# Substitutions in a nanobody designed against a streptococcal DUF1643 protein

The target is a DUF1643 domain-containing protein from Streptococcus, possibly one domain of a longer chain. Its site spans loops and neighbouring helix and strand residues, mixing acidic, aromatic and aliphatic side chains.

Target sequence: MLYYLKIENIVTYFLVIGMNPSTADEKEDNPTINKCISYAKSWGYGKVLMANLFTFRSTDPSILNYVSNPIGSDNDFYLQKSASEADLVIACWGNPGRLLNRDKEVISLISDLYCLKQNKNGTPHHPLYLPKETKPSPYIQ

Starting nanobody (VHH): QVQLQESGGGLVQPGGSLRLSCAASGTDIDFLHLGWYRQAPGKERELVASISLNGRTRYAESVEGRFTISRDNVKNTLYLQMNSLKPEDTAMYYCRDFFTGSWGQGTQVTVSS

Modelled complex:
Amino acid sequence: MLYYLKIENIVTYFLVIGMNPSTADEKEDNPTINKCISYAKSWGYGKVLMANLFTFRSTDPSILNYVSNPIGSDNDFYLQKSASEADLVIACWGNPGRLLNRDKEVISLISDLYCLKQNKNGTPHHPLYLPKETKPSPYIQ
Amino acid sequence: QVQLQESGGGLVQPGGSLRLSCAASGTDIDFLHLGWYRQAPGKERELVASISLNGRTRYAESVEGRFTISRDNVKNTLYLQMNSLKPEDTAMYYCRDFFTGSWGQGTQVTVSS
Repeated sequence: MLYYLKIENIVTYFLVIGMNPSTADEKEDNPTINKCISYAKSWGYGKVLMANLFTFRSTDPSILNYVSNPIGSDNDFYLQKSASEADLVIACWGNPGRLLNRDKEVISLISDLYCLKQNKNGTPHHPLYLPKETKPSPYIQ
Repeated sequence: QVQLQESGGGLVQPGGSLRLSCAASGTDIDFLHLGWYRQAPGKERELVASISLNGRTRYAESVEGRFTISRDNVKNTLYLQMNSLKPEDTAMYYCRDFFTGSWGQGTQVTVSS
């Protein structure tokens, strides 16, 4: 999902890579999207793209174990193209991103990943409930 | 923690060129996401050029084709090459790190006959 902001006269853009789309993503008050937009505003990015490790829409990520082709045939190309055009790429898929080693696949496709916070187990933290003062840092495996 | 220091401003005639420098200290420039801003008297500060960590550059429409942003990892310095300067380019120029919000002190560019 693509969001345009009226922040700067240059449209710099910010790619966010989460776990998978949820039904809440289509609502105006989606808290995850609103948090990412808030960070983009504070950092001066004029365009936010929300992308995911998996394309299968579900509020419950655990169902992806039972779905045929949960990644989506074109998603690797989409992620690579989007990352090559972005000014900042944030990984935020959390512990669920380890499913099917999908996080490792995407890390191999995209250089220069950042995160908002790295969880103790090495996964990149979800955006919700992080402070508004959070700054991105390199995502180091 | 990150410190930014601009230099290279001055007085130049229309059509002339200048090269601005922004020396970074406190960290390697490779870990910064940097841009050049400018502020003319009585106007808001505006972003004129940015360079991403992967080397992607972006420019304001008003300067595209005339300005070039670049960085030198050996000298830990960000540059702005300004060609075909116009009187409307007259401003205080600042470099900024997008992640920390840190600013330099600025360098004045004046384009006048």

The structures and outcomes below came from computational models and were not checked by experiment. Numbering is sequential along each chain, rather than following an antibody scheme. Each candidate carried nanobody substitutions and was compared with the parent sequence, the best design up to that point.

## Histidine 33 to glutamine, arginine 56 to lysine

Predicted affinity stayed about level, so the parent sequence was kept. In CDR1, Gln33 preserved histidine's hydrogen bond and packing with target Tyr45 but lost contact with Asp87. In CDR2, Lys56 still lay against target Glu85, without arginine's hydrogen bonds to the Ser84 and Glu85 backbone. Retaining a long, positive side chain beside these acids may have been enough.

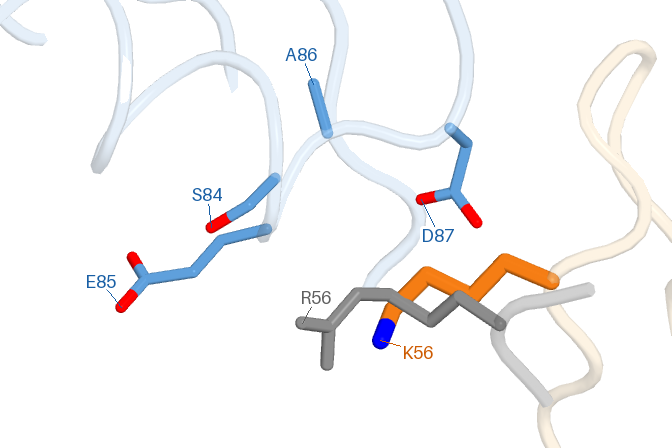
Arginine 56 to lysine near target Ser84, Glu85 and Asp87, with the old side chain gray, the new one orange and target residues blue. Dashes in these pictures mark polar contacts in a single prediction; the description keeps to bonds found in a majority of the models.

## Serine 52 to alanine, arginine 96 to leucine

This candidate was predicted to bind far worse, and no reliable bound arrangement emerged. Ser52 in CDR2 had rested against target Asp87, while Arg96 in CDR3 had no consistent target contact. The contacts alone did not explain the loss.

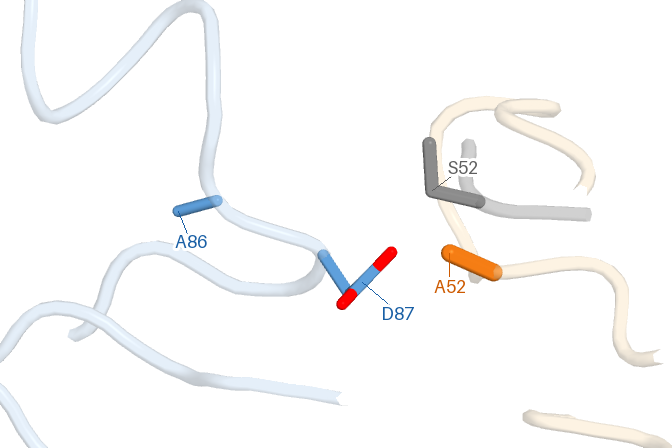
Serine 52 to alanine beside target Ala86 and Asp87.

## Serine 52 to alanine

On its own, this substitution improved the modelled interface and entered the parent sequence. Ala52 touched target Asp87 just as serine had, so perhaps the hydroxyl was being buried without a hydrogen-bond partner. The result also implicated Leu96 in the previous loss.

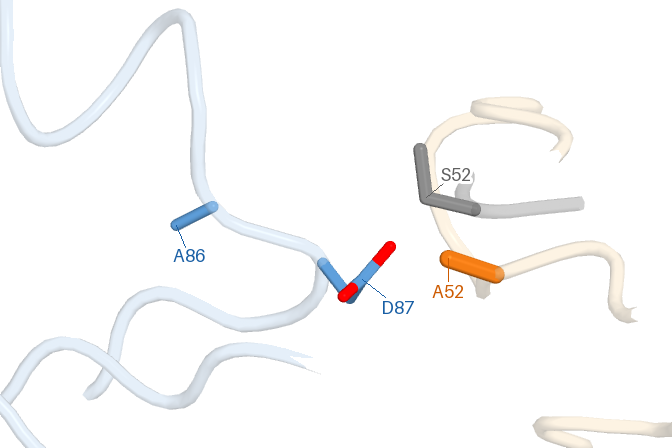
Serine 52 to alanine with target Ala86 and Asp87.

## Serine 50 to glycine, phenylalanine 98 to tryptophan

Predicted affinity fell sharply, and the model could not place the nanobody with confidence. Ser50 in CDR2 had grazed target Ile10 and Thr12, and Phe98 in CDR3 had nestled against Thr12, Trp43 and Tyr45. Tryptophan may have been too bulky, or glycine may have loosened the nanobody's strand.

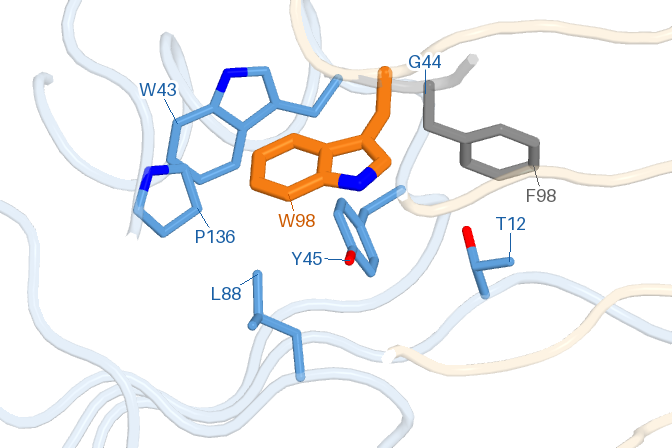
Phenylalanine 98 to tryptophan near target Thr12, Trp43 and Tyr45.

## Histidine 33 to glutamine, phenylalanine 99 to tyrosine

The modelled interface deteriorated severely, leaving the binding geometry uncertain. Phe99 in CDR3 had sat against target Trp43, Tyr45, Leu88 and Pro136, a largely hydrophobic patch where an added hydroxyl could be costly. Since Gln33 had been tolerated earlier, Tyr99 was the likelier cause, although it was not tested alone.

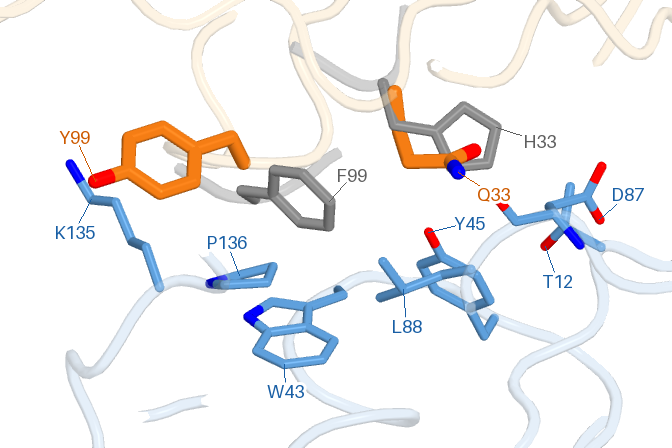
Histidine 33 to glutamine and phenylalanine 99 to tyrosine, overlaid on the parent pose near target Trp43, Tyr45 and Leu88.

## Arginine 56 to leucine, phenylalanine 98 to methionine

A much weaker binder was expected from this pair. Arg56 had hydrogen-bonded to the backbone of target Ser84 and Ala86, whereas uncharged leucine only skimmed Glu85, Ala86 and Asp87. Met98 replaced the ring's packing with faint contacts to target Thr12, Trp43 and Gly44. Either change could have contributed.

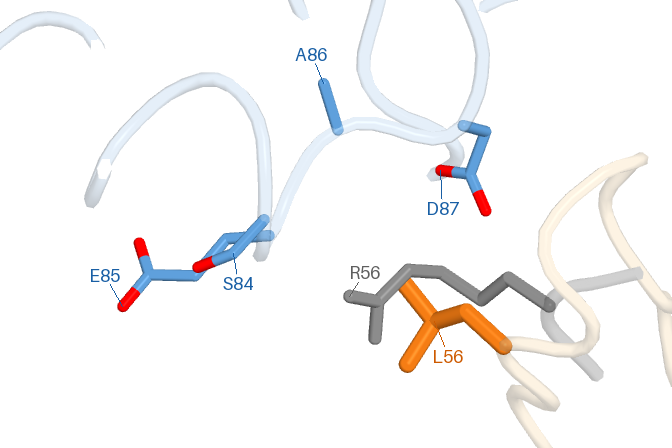
Arginine 56 to leucine beside target Ser84, Glu85, Ala86 and Asp87.

## Phenylalanine 31 to leucine, threonine 100 to serine

This candidate was predicted to bind better and became the parent sequence. Leu31 in CDR1 kept phenylalanine's nonpolar contact with target Pro138, while Ser100 in CDR3 touched target Lys135 more lightly than threonine had. Smaller side chains may have fitted this edge more comfortably, but the contacts showed no clear reason for the gain.

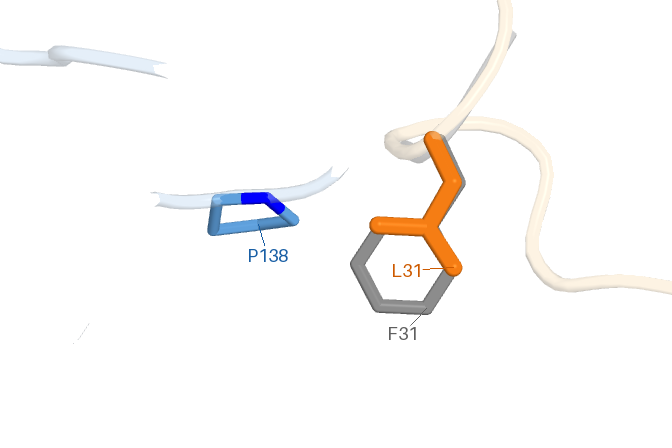
Phenylalanine 31 to leucine next to target Pro138.

## Histidine 33 to leucine, arginine 58 to tyrosine

Together these substitutions were predicted to impair binding badly, with no dependable placement on the target. Arg58 in CDR2 had lain across target Ile10 and Thr12, hydrogen-bonded to the Glu85 backbone and formed a salt bridge with Asp87. Tyrosine could not supply that charge, nor could Leu33 replace histidine's hydrogen bond to target Tyr45.

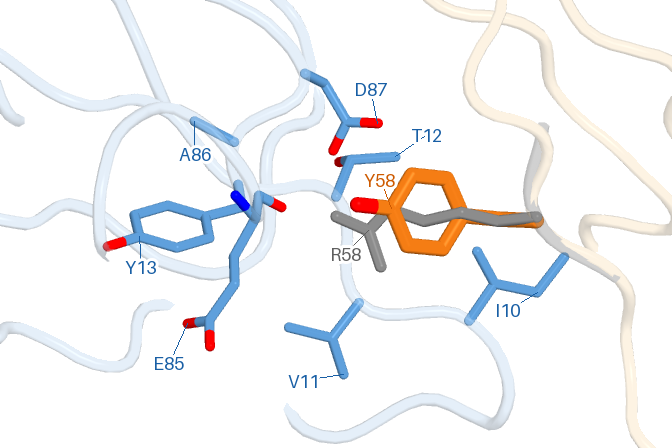
Arginine 58 to tyrosine, overlaid on the parent pose near target Ile10, Thr12, Glu85 and Asp87.

## Arginine 58 to glutamine, phenylalanine 98 to asparagine

The pair caused a steep fall in predicted affinity, and the docking became uncertain. Glutamine can donate hydrogen bonds but cannot form arginine's salt bridge with target Asp87. Asn98 also removed a ring that, in this parent, had lightly touched target Trp43 and Tyr45. Their effects could not be separated.

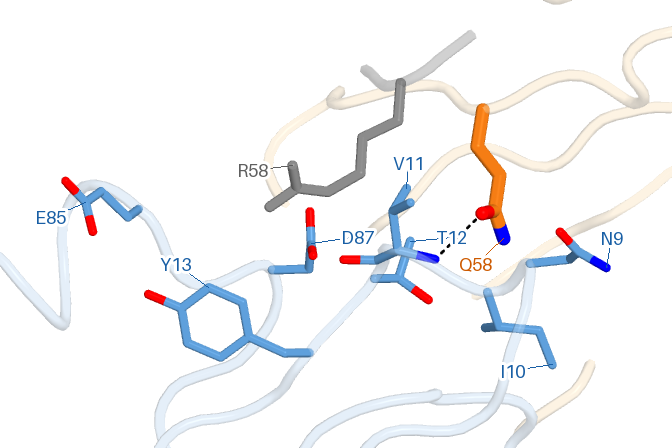
Arginine 58 to glutamine near target Ile10, Thr12, Glu85 and Asp87.

## Arginine 56 to glycine

This substitution alone made the modelled interface deteriorate greatly. Arginine's hydrogen bond to the target Ser84 backbone and its packing against Glu85 disappeared, leaving glycine just brushing Asp87. Elsewhere, nanobody His33 lost target Asp87, and Phe99 lost target Tyr45. Given the earlier tolerance of lysine, length and positive charge probably mattered here.

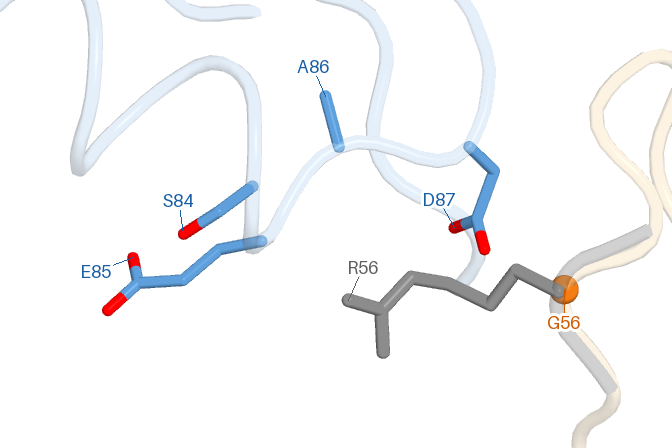
Arginine 56 to glycine beside target Ser84, Glu85 and Asp87.

## Phenylalanine 98 to tyrosine, serine 100 to proline

The candidate was expected to be a far weaker binder and had no convincing bound structure. Both original residues had made only light contacts, Phe98 around target Trp43 and Ser100 with target Lys135. Proline may have distorted CDR3, or tyrosine's hydroxyl may have fitted poorly.

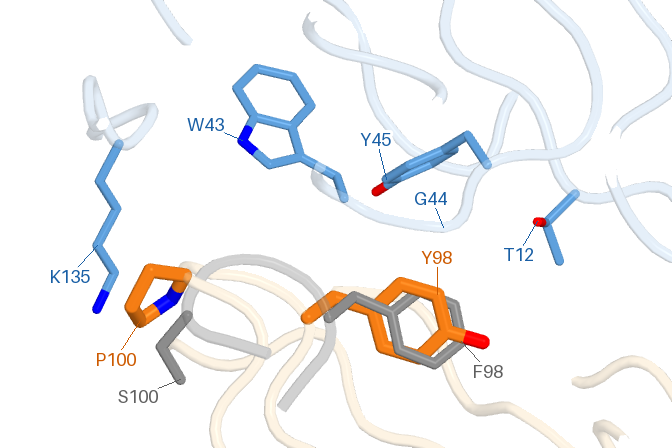
Phenylalanine 98 to tyrosine and serine 100 to proline near target Trp43, Tyr45 and Lys135.

## Histidine 33 to lysine, phenylalanine 99 to alanine

Predicted affinity dropped a long way. Lys33 traded the hydrogen bond to target Tyr45 for bonds to Thr12 and the Gly44 backbone. Ala99 lost phenylalanine's packing against target Tyr45, Leu88 and Pro136, only grazing Ser42, Trp43 and Lys135, and nanobody Arg58 slipped off target Thr12. The new hydrogen bonds apparently could not offset the lost contacts.

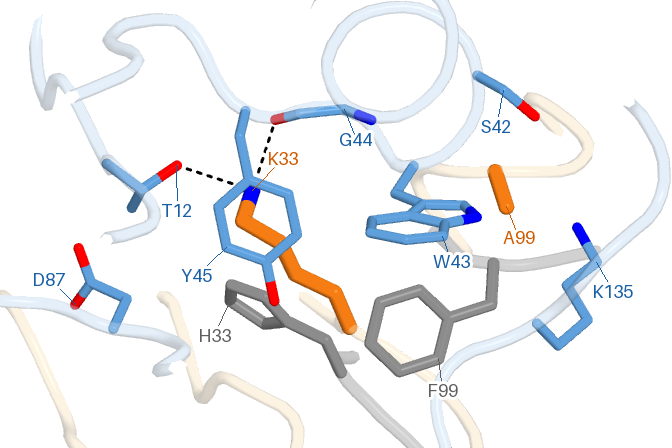
Histidine 33 to lysine and phenylalanine 99 to alanine near target Thr12, Trp43, Gly44 and Tyr45.

## Arginine 96 to isoleucine

With isoleucine, the nanobody was predicted to bind much worse. Arg96 had only brushed target Ser42, Trp43 and Gly44. Ile96 made no consistent contact, and nanobody Arg58 lost target Thr12. So large an effect suggested an indirect role for arginine, perhaps in shaping CDR3.

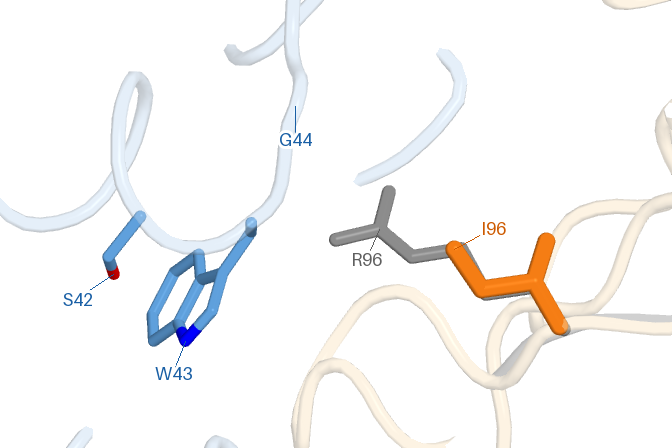
Arginine 96 to isoleucine near target Ser42, Trp43 and Gly44.

## Arginine 56 to asparagine, arginine 58 to tyrosine

The modelled interface deteriorated drastically, and no trustworthy complex was obtained. Both arginines had reached the target stretch from Ser84 to Asp87. Their neutral replacements probably left its acidic side chains without charge partners.

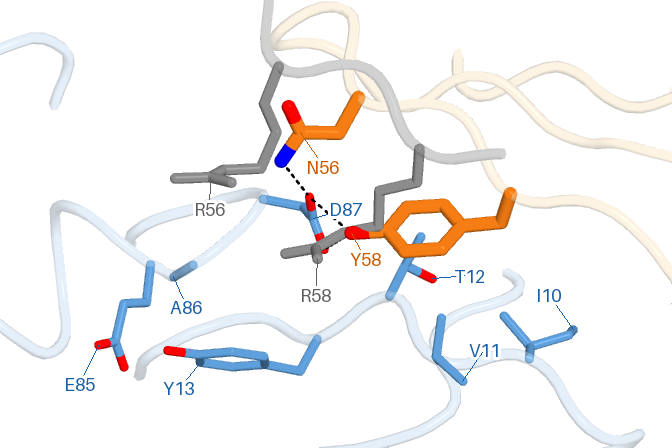
Arginine 56 to asparagine and arginine 58 to tyrosine near target Ile10, Glu85 and Asp87.

## Arginine 96 to threonine

Threonine was predicted to impair binding, though less than isoleucine. The light contacts around target Trp43 again vanished, as did the contact between nanobody Arg58 and target Thr12. A small polar residue seemingly could not take over arginine's role either.

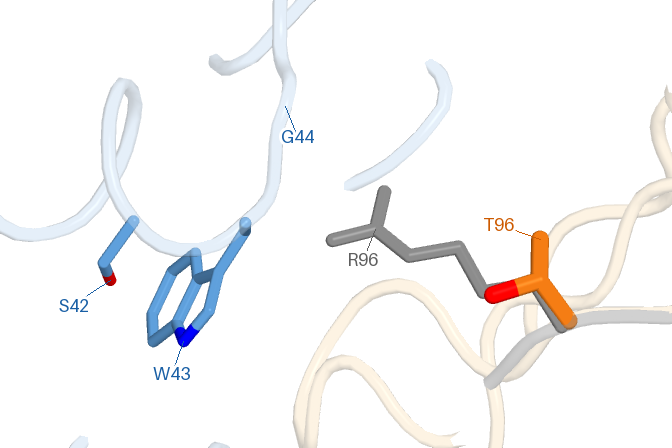
Arginine 96 to threonine near target Ser42, Trp43 and Gly44.

## Histidine 33 to glutamate, phenylalanine 98 to tryptophan

Much weaker binding was expected, and the nanobody's position was unresolved. His33 had touched target Thr12, Tyr45 and Asp87, so glutamate risked repulsion from that aspartate. Trp98 may also have crowded the surface around target Trp43.

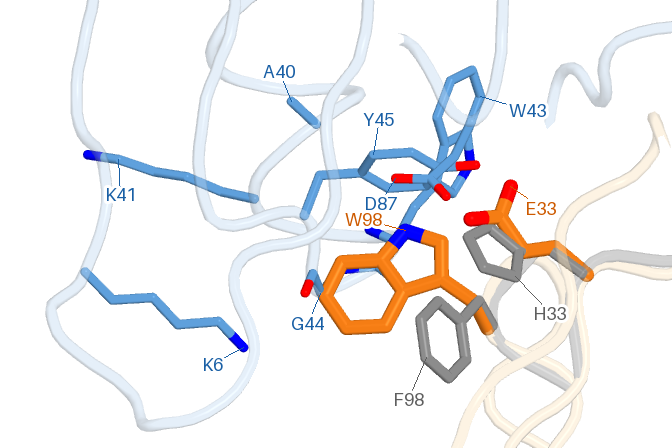
Histidine 33 to glutamate and phenylalanine 98 to tryptophan, overlaid on the parent pose near target Trp43, Tyr45 and Asp87.

## Serine 50 to threonine, tyrosine 59 to phenylalanine

Predicted affinity rose, and both CDR2 substitutions were kept. Like their predecessors, Thr50 grazed target Ile10 and Thr12, and Phe59 grazed Ile10. In the framework, Tyr37 gained a hydrogen bond to target Glu8, and both it and Leu47 now packed against that residue. Meanwhile, nanobody His33 lost target Thr12 and Asp87, and Phe99 lost target Tyr45. The slightly more hydrophobic pair may have reseated the nanobody, though neither substitution could be credited alone.

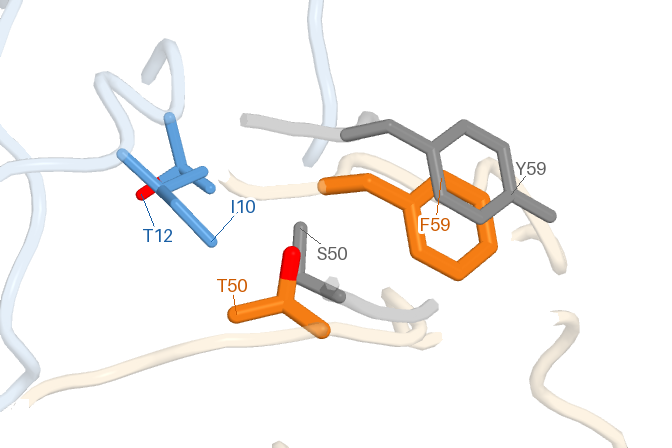
Serine 50 to threonine and tyrosine 59 to phenylalanine near target Ile10 and Thr12.

## The resulting design

The best design combined Leu31, Thr50, Ala52, Phe59 and Ser100. It was predicted to bind far better than the starting nanobody, with moderate confidence in the modelled interface.

Final sequence: QVQLQESGGGLVQPGGSLRLSCAASGTDIDLLHLGWYRQAPGKERELVATIALNGRTRFAESVEGRFTISRDNVKNTLYLQMNSLKPEDTAMYYCRDFFSGSWGQGTQVTVSS

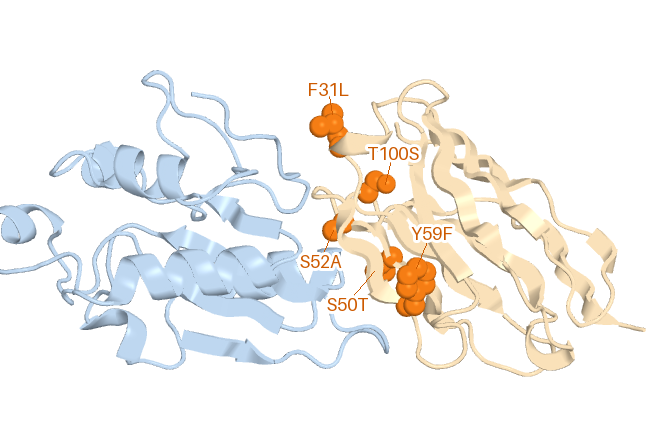
The final complex, with the target pale blue, the nanobody pale orange and side chains that differ from the start as orange spheres.

## What this target wants from a binder

The predictions favored long, positive side chains facing target Ser84 to Asp87. In the final model, nanobody Arg56 and Arg58 both bonded to that backbone and formed salt bridges with Asp87, with little Ala52 alongside. Lysine appeared tolerable at position 56.

Against the target patch around Trp43, Tyr45 and Pro136, the models favored phenylalanines at 98 and 99 and a hydrogen-bonding residue at 33, histidine or possibly glutamine. Framework Tyr37, Leu47 and Ala60 covered target Glu8 to Ile10, while Leu31 and Leu53 supplied nonpolar contacts to target Pro138 and Tyr114.

The predictions argued against removing the charge at 56 or 58, replacing either CDR3 phenylalanine, or changing Arg96 despite its sparse contacts. The evidence at 58, 98 and 99 came only from paired substitutions. The predicted gains came from conservative changes around these anchors.